The starting design was an antibody Fv modelled against a glutaredoxin from Georgenia, with its loops gathered around a helix and the neighbouring strands. All structures and binding effects here were inferred by computation, not observed.

Target: MTTRITIVTTPVCHFQEEVRQTLDALARDYPLEVREVALDSREGHALVNAHRPAMMPLVLVDDVYLSEGPLARRSLEGLLLARHEAVPAGR

Starting design: VH: QVQLVESGPALVKPTQTLTLTCSFSGFSLSTSGIFVSWIRQPPGKALEWLALIFSKDRKDYSSSLKTRLTISKDTSKSQVVLTMTNMDPVDTATYYCARSDLSTAAGLGGFELWGRGTLVTVSS VL: QPVLTQPPSASGTPGQRVTISCSGSSSDLEDLFVSWYQQVPGTAPKLLIYGKDERPSGVPDRFSGSKSATSASLAISGLQSEDEADYYCAAFDFSDDILVVFGGGTKLTVL

Modelled complex:
């Protein structure tokens, strides 16, 4: 089962590179497909209008809102563990 | 068609152990990311989540009731079983089983499918 | 374990917009998956909103959801008599052990 991540990006954003790096790291442990959508595209505008984030980047998991600004890494990793029925570390 | 059906209704005496069976059809609990939960509701009161079980036997329990609950499954019978020890009159409630499927959008943080519920009465 | 607080009751007249709040005792819903359920008396709960602001197929668009760092809201516009029901928020926490918590429920009266 492949999890699809959409990140809506801007040309300059404080959190964006950190979010990319975190998603790249998770992709090594889980089957992820990450796509980037520019805010100034038709799809980017539609996503921002639908979810109305106060911060960028906007991140969706399987087209469902996950986070804006900093990545909700613990929540995403916990979801991936549960989806693939892995045991959390230290458990 | 996809459905869940709870066993019962049940009449239980205080201190006895409750066993409830959720029988399901139209899906398999052998697919990764599907889990079945038990939720209860005392008459006129709020919903309370109790426990969940995944196809690969990962289990999680309500922290306040953890010592009284055991959840298990029988994949060949398409059943999930909840056992709750030391029943008390305050445990009188409608008990529901419900499904979440983490492979679908609606299953991301939702119970998209519910049984009709079964009344469990605890009285002396 | 977090506690989700809802007002015990809400009311409105047909055609009005009603909002039901859901706030967390430990202050942060930001990392949680929030959903809403409608329960007509005598029936099982029905999923109404998931993923903060998504509606399952068959749920009218007059139902909408929102979430902030500390609270979530369900809004019902164009209130109808069949909307009279109990409404529950729930939060799923996948961070460690999976935990699910329901709010206390809100009884909505129409007229």
């Amino acid at each position: 089962m492949t999890t699809r991540i959409t990140i809506v990006t801007t040309p300059v954003c404080h959190f964006q590179e950190e979010v990319r790096q975190t998603l790249d790291a998770l992709a090594r442990d889980y089957p992820l497909e990450v796509r980037e959508v520019a805010l100034d595209s038709r799809e980017g505008h539609a996503l921002v209008n639908a979810h109305r984030p106060a911060m960028m980047p906007l991140v969706l998991v399987d087209d469902v809102y996950l986070s804006e600004g900093p990545l909700a890494r613990r929540s995403l990793e916990g979801l991936l563990l549960a989806r693939h029925e892995a045991v959390p570390a230290g458990r | 068609q996809v459905q869940l059906v709870e066993s019962g209704p049940a009449l239980v005496k205080p201190t006895q152990t409750l066993t409830l069976t959720c029988s399901f059809s139209g899906f398999s609990l052998s697919t990764s990311g599907i889990f079945v939960s038990w939720i209860r509701q005392p008459p006129g009161k709020a919903l309370e989540w109790l426990a969940l079980i995944f196809s690969k036997d990962r289990k999680d329990y309500s922290s306040s009731l953890k010592t009284r609950l055991t959840i298990s499954k029988d994949t060949s019978k398409s059943q999930v079983v909840l056992t709750m020890t030391n029943m008390d009159p305050v445990d009188t409630a409608t008990y529901y089983c419900a499904r979440s499927d983490l492979s679908t959008a609606a299953g991301l943080g939702g119970f998209e499918l519910w049984g009709r519920g079964t009344l469990v009465t605890v009285s002396s | 374990q977090p506690v989700l607080t809802q007002p015990p009751s809400a009311s409105g007249t047909p055609g009005q917009r009603v909002t039901i709040s859901c706030s967390g005792s430990s202050s942060d819903l930001e990392d949680l998956f929030v959903s809403w359920y409608q329960q007509v008396p005598g029936t099982a709960p029905k999923l109404l909103i998931y993923g903060k602001d998504e509606r399952p197929s068959g749920v009218p668009d007059r139902f909408s959801g929102s979430k902030s760092a500390t609270s979530a809201s369900l809004a019902i516009s164009g209130l109808q008599s069949e909307d009279e029901a109990d409404y529950y928020c729930a939060a799923f926490d996948f961070s460690d052990d999976i935990l699910v918590v329901f709010g206390g429920g809100t009884k909505l009266t129409v007229l």

Numbering runs sequentially along each chain. VH L102 and VL F33 and F94 lay against the target helix around G78, L79 and A82, while VH L108 reached target V64 on a strand. CDR-H1 and CDR-H2 hydrogen-bonded to target R83 and E85, and CDR-L3 aspartates paired with target R74 and R91.

## Variant 1: VH 57 and 108

VH D57→S changed a residue grazing target E85, and VH L108→S one resting on target V64 and L79. Predicted affinity fell sharply. No reliable pose emerged, perhaps because serine left that hydrophobic patch uncovered.

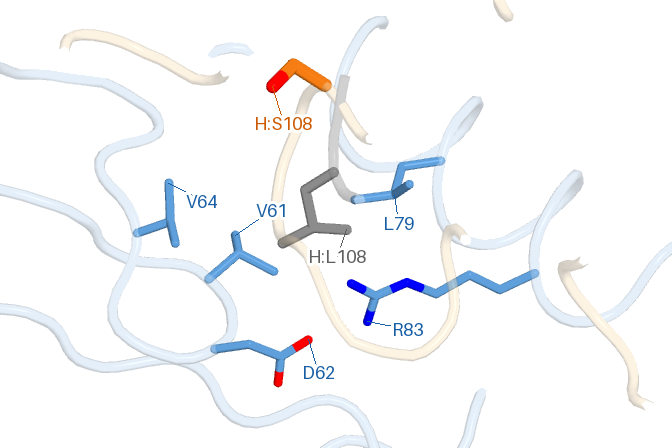
VH L108→S near target V64 and L79, with the old side chain gray, the new one orange and target residues blue. Each close-up shows one of several predicted models, with close polar atoms joined by dashes; the text follows the consensus of the predictions, so the two can differ.

## Variant 2: VL 53 and 94

VL D53→A replaced a hydrogen-bond partner of target H51, and VL F94→N a ring lying on target G78, L79 and A82. The pair greatly destabilized the modelled complex. Its placement became uncertain; asparagine is probably a poor cover for so nonpolar a helix face.

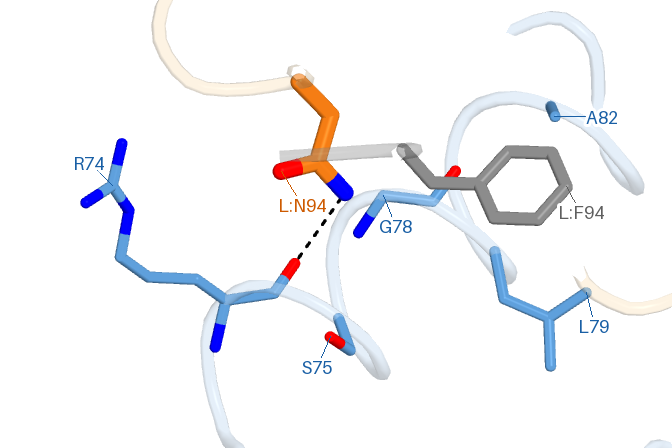
VL F94→N beside target G78, L79 and A82.

## Variant 3: VH 55 and VL 97

VH S55 hydrogen-bonded to target E85, and VL D97 paired with target R91. For predicted binding, VH S55→A with VL D97→S was inconsequential. Both interactions disappeared, so they were apparently dispensable, or offset by new ones such as VL S95 bonding to target R74.

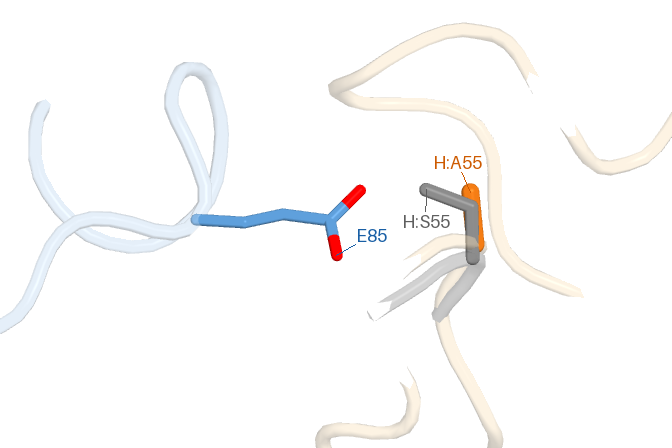
VH S55→A beside target E85.

## Variant 4: VL 95 and 98

VL S95→L changed a residue touching target R74, and VL I98→D one just brushing target A82. The outcome for predicted engagement was an improvement, and both mutations were carried forward. VL D98 made no lasting contact, but VL L95 spread across target R74, E77, G78, L81 and P88. That added burial plausibly outweighed the lost hydrogen bonds to target H51.

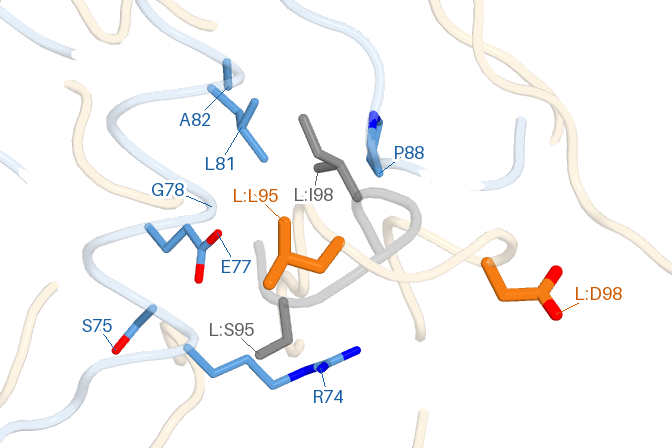
VL S95→L and I98→D with target R74, E77, G78, L81 and A82.

## Variant 5: VH 108, VL 95 and 97

VH L108→F, VL L95→E and VL D97→E altered the contacts with target V64 and L79, the helix, and R91, respectively. Following these mutations, modelled binding was severely impaired. VH F108 only grazed target V64, the salt bridge vanished, and VL E95 sat near target E77, probably trading packing for repulsion.

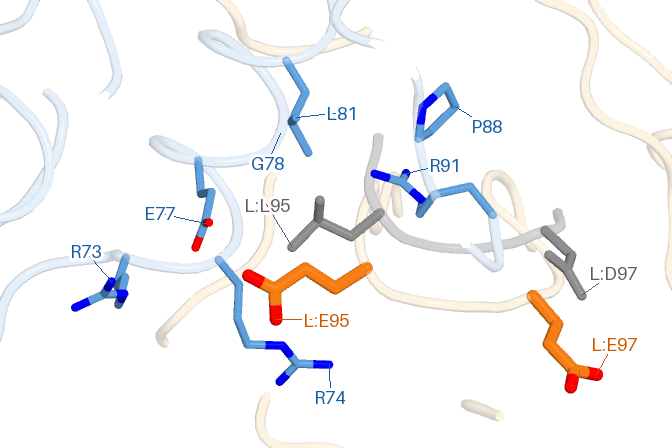
VL L95→E and D97→E with target R74, E77 and R91.

## Variant 6: VH 57 and 58

VH D57 skimmed target E85, while VH R58 lay along target E85 to V87 and bonded to the A86 backbone. With VH D57→K and R58→M, predicted affinity dropped steeply. VH M58 settled on target L81 and E85 without that bond. The VH G33 bond to target E85 and the VL D97 salt bridge also went, suggesting a wider disturbance.

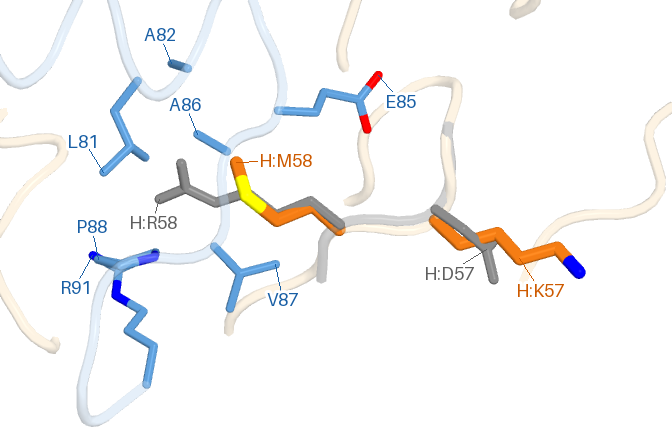
VH R58→M and D57→K near target L81, E85 and A86.

## Variant 7: VH 60, 105 and 106

VH D60→A replaced a salt-bridge partner of target R91. VH A105→P changed a residue grazing target D62 and V64, and VH A106→G one without steady contact. Together they stabilized the modelled complex and joined the best design so far. The salt bridge went, but VH P105 packed on target M1 and D62, VH G106 bonded to D62, and VH G107 to R83, both through their backbones. Proline's rigidity beside glycine's freedom may have let CDR-H3 turn closer to the target.

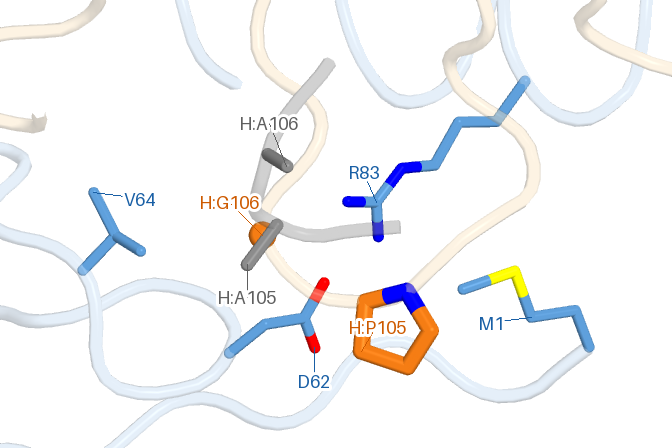
VH A105→P and A106→G with target M1, D62 and R83.

## Variant 8: VH 58, 102 and 107

VH R58→K, L102→S and G107→T changed, in order, a now marginal contact, the leucine covering target L79, A82 and R83, and a backbone partner of R83. For predicted binding, this was very harmful. The pose shifted, VH S102 hardly reached the helix, and VH T107 lost contact. Missing hydrophobic bulk likely contributed.

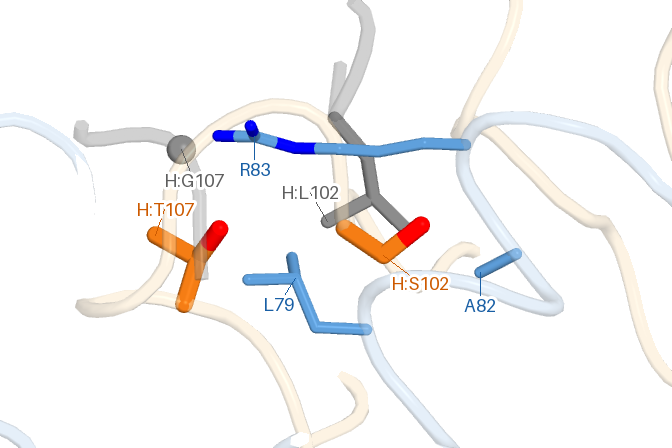
VH L102→S and G107→T near target L79, A82 and R83.

## Variant 9: VH 102, 107 and 108

VH L102→F, G107→V and L108→P replaced residues touching the target helix, R83 and V64, respectively. The result was a loss of predicted engagement. VH F102 still covered target L79 and A82, VH V107 gave up its R83 bond to pack on V64, and VH P108 moved to L79. The rearranged loop presumably fitted less well.

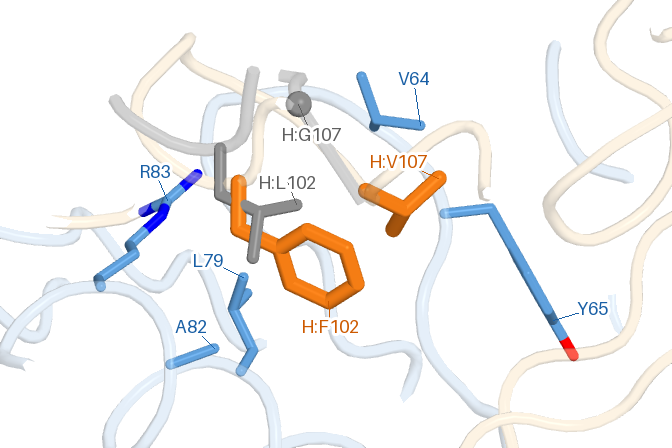
VH L102→F and G107→V with target V64, L79, A82 and R83.

## Variant 10: VH 54 and 103

VH F54 rested on target A82 and E85, and VH S103 brushed target M1. After VH F54→I and S103→R, modelled binding was much weaker. VH I54 met target A86 instead, VH R103 packed on M1, and the shifted pose lost CDR-H1's bonds to R83 and H84. The flat ring may have helped seat the helix end.

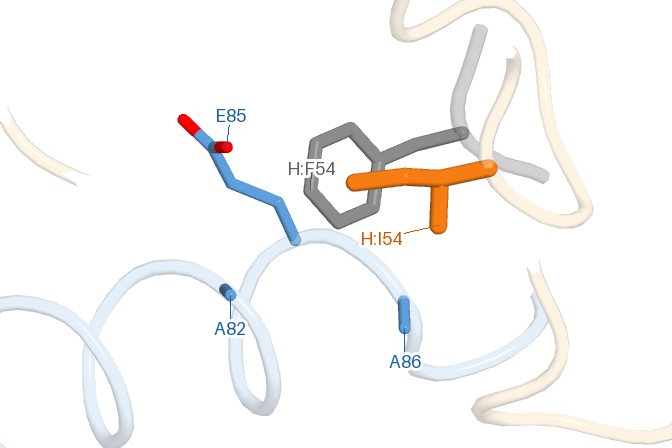
VH F54→I near target A82, E85 and A86.

## Variant 11: VH 106 and 107

VH G106→V and G107→R replaced the glycines whose backbones bonded to target D62 and R83. Predicted affinity fell. Neither new residue held a contact, suggesting that this turn accommodated bulky side chains poorly.

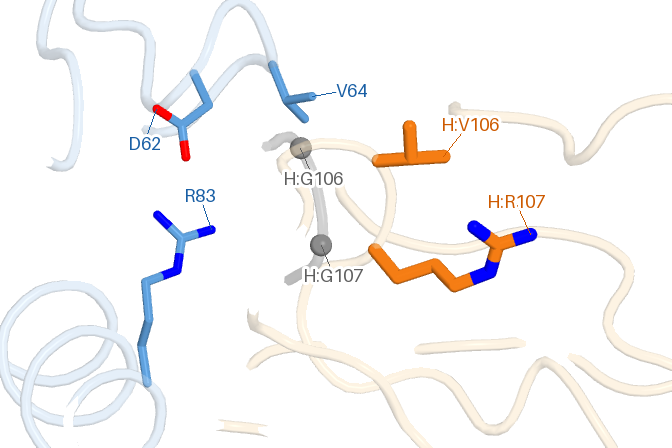
VH G106→V and G107→R near target D62 and R83.

## Variant 12: VH 60 and VL 96

VH A60→E changed a residue with no stable contact, and VL D96→G one that by now only skimmed target R74. These strongly destabilized the modelled complex. Both new residues engaged target R91, but CDR-H1 lost bonds to R83 and H84, and VH P105 left D62. Reaching R91 may have come at their expense.

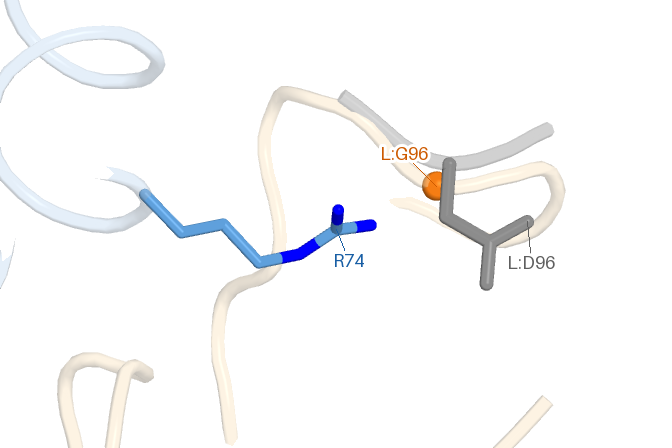
VL D96→G beside target R74.

## Variant 13: VL 33 and 94

VL F33 lay on target L66, S75 and L79, and VL F94 on G78 and A82. VL F33→W with F94→H was highly detrimental to predicted binding. No dependable pose remained; tryptophan may have been too large, or histidine too polar.

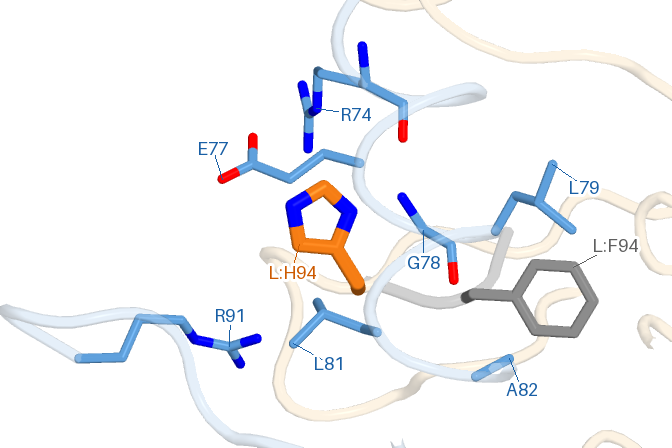
VL F94→H near target G78, L79 and A82.

## Variant 14: VH 107 and VL 30

VH G107→A changed a backbone partner of target R83, and VL E30→D a residue grazing target A72. Predicted engagement improved, and both were kept. The contacts stayed the same and do not explain the gain, although alanine might have steadied the turn without crowding it.

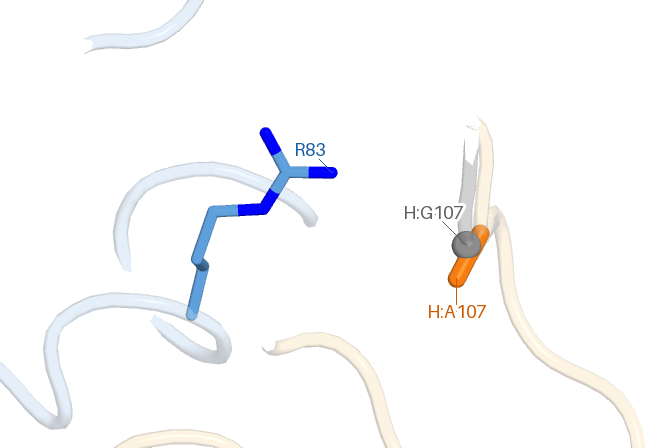
VH G107→A beside target R83.

## Variant 15: VH 107 and 108

VH A107 bonded to target R83, and VH L108 rested on target V64. Following VH A107→L and L108→I, modelled binding was impaired. The bond survived and VH I108 also reached target L79, so the contacts offer no explanation; bulk or branching may have strained the loop.

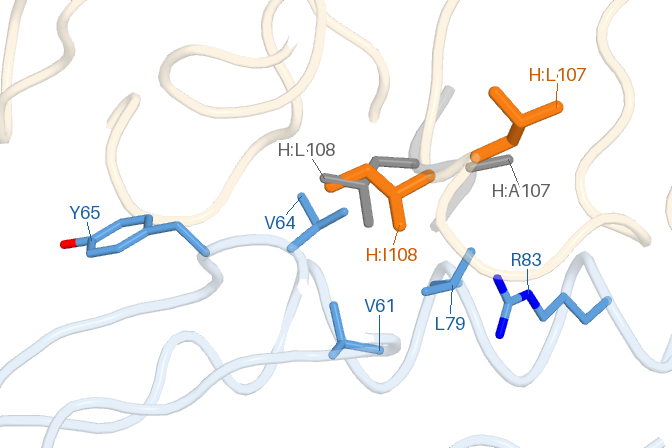
VH L108→I and A107→L with target V64, L79 and R83.

## Variant 16: VH 33, VL 31 and 97

VH G33→D replaced a backbone partner of target R83 and E85, VL D31→Y an aspartate bonded to the backbone of target R73 to S75, and VL D97→E the partner of R91. Predicted affinity fell heavily. All those bonds vanished, leaving VH D33 on target M1 and VL Y31 on R74. The aspartate had probably capped the helix's N-terminus, a role tyrosine fills poorly.

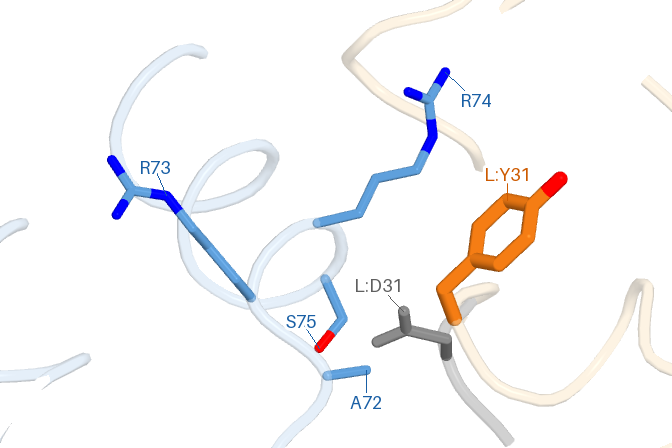
VL D31→Y near target R73, R74 and S75.

## Variant 17: VH 33, 54 and 55

VH G33→K, F54→E and S55→Y changed residues clustered around target A82, R83 and E85. The modelled complex was greatly destabilized. VH K33 met target M1, VH E54 hardly touched A82, and VH Y55 bonded to the R83 backbone, while VH S32 and K56 lost their hydrogen bonds. Larger residues at VH 33 and 55 likely obstructed the close backbone approach.

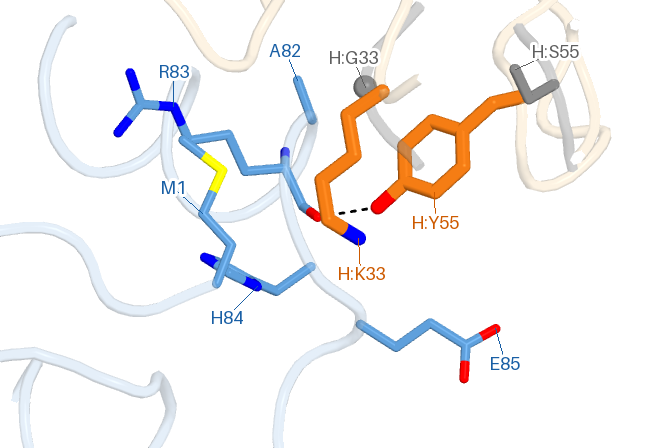
VH G33→K and S55→Y with target M1, R83 and E85.

## What the target wants

Variant 14 was the best overall, with a confidently modelled interface and far better predicted binding than the start. It carried VH D60→A, A105→P, A106→G and G107→A, and VL E30→D, S95→L and I98→D.

Final design: VH: QVQLVESGPALVKPTQTLTLTCSFSGFSLSTSGIFVSWIRQPPGKALEWLALIFSKDRKAYSSSLKTRLTISKDTSKSQVVLTMTNMDPVDTATYYCARSDLSTPGALGGFELWGRGTLVTVSS VL: QPVLTQPPSASGTPGQRVTISCSGSSSDLDDLFVSWYQQVPGTAPKLLIYGKDERPSGVPDRFSGSKSATSASLAISGLQSEDEADYYCAAFDFLDDDLVVFGGGTKLTVL

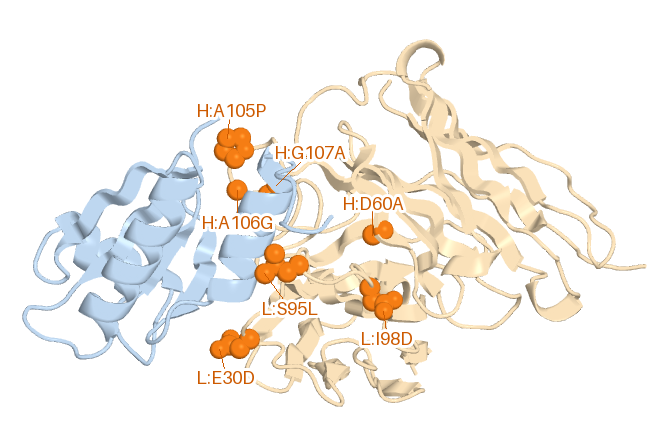
The final complex, with the target pale blue, the binder pale orange and side chains that differ from the start as orange spheres.

Because mutations came in groups, single-position preferences remain inferences. The predictions favor hydrophobic cover over the target helix and adjoining strands: phenylalanine at VH 54, VL 33 and VL 94, and leucine at VH 102, VH 108 and VL 95. They also favor hydrogen bonds at both helix ends, from aspartate at VL 31 to target R73 through S75, and from VH S32 and G33 to target R83 through E85. In CDR-H3, a compact proline, glycine and alanine turn at VH 105 to 107 suited target M1, D62 and R83.

The predictions argue against polar replacements for the hydrophobic residues, bulk at VH 33, 106 or 107, and an acid at VL 95 facing target E77. Salt bridges to target R91 looked expendable, and not worth gaining at the cost of packing or backbone bonds.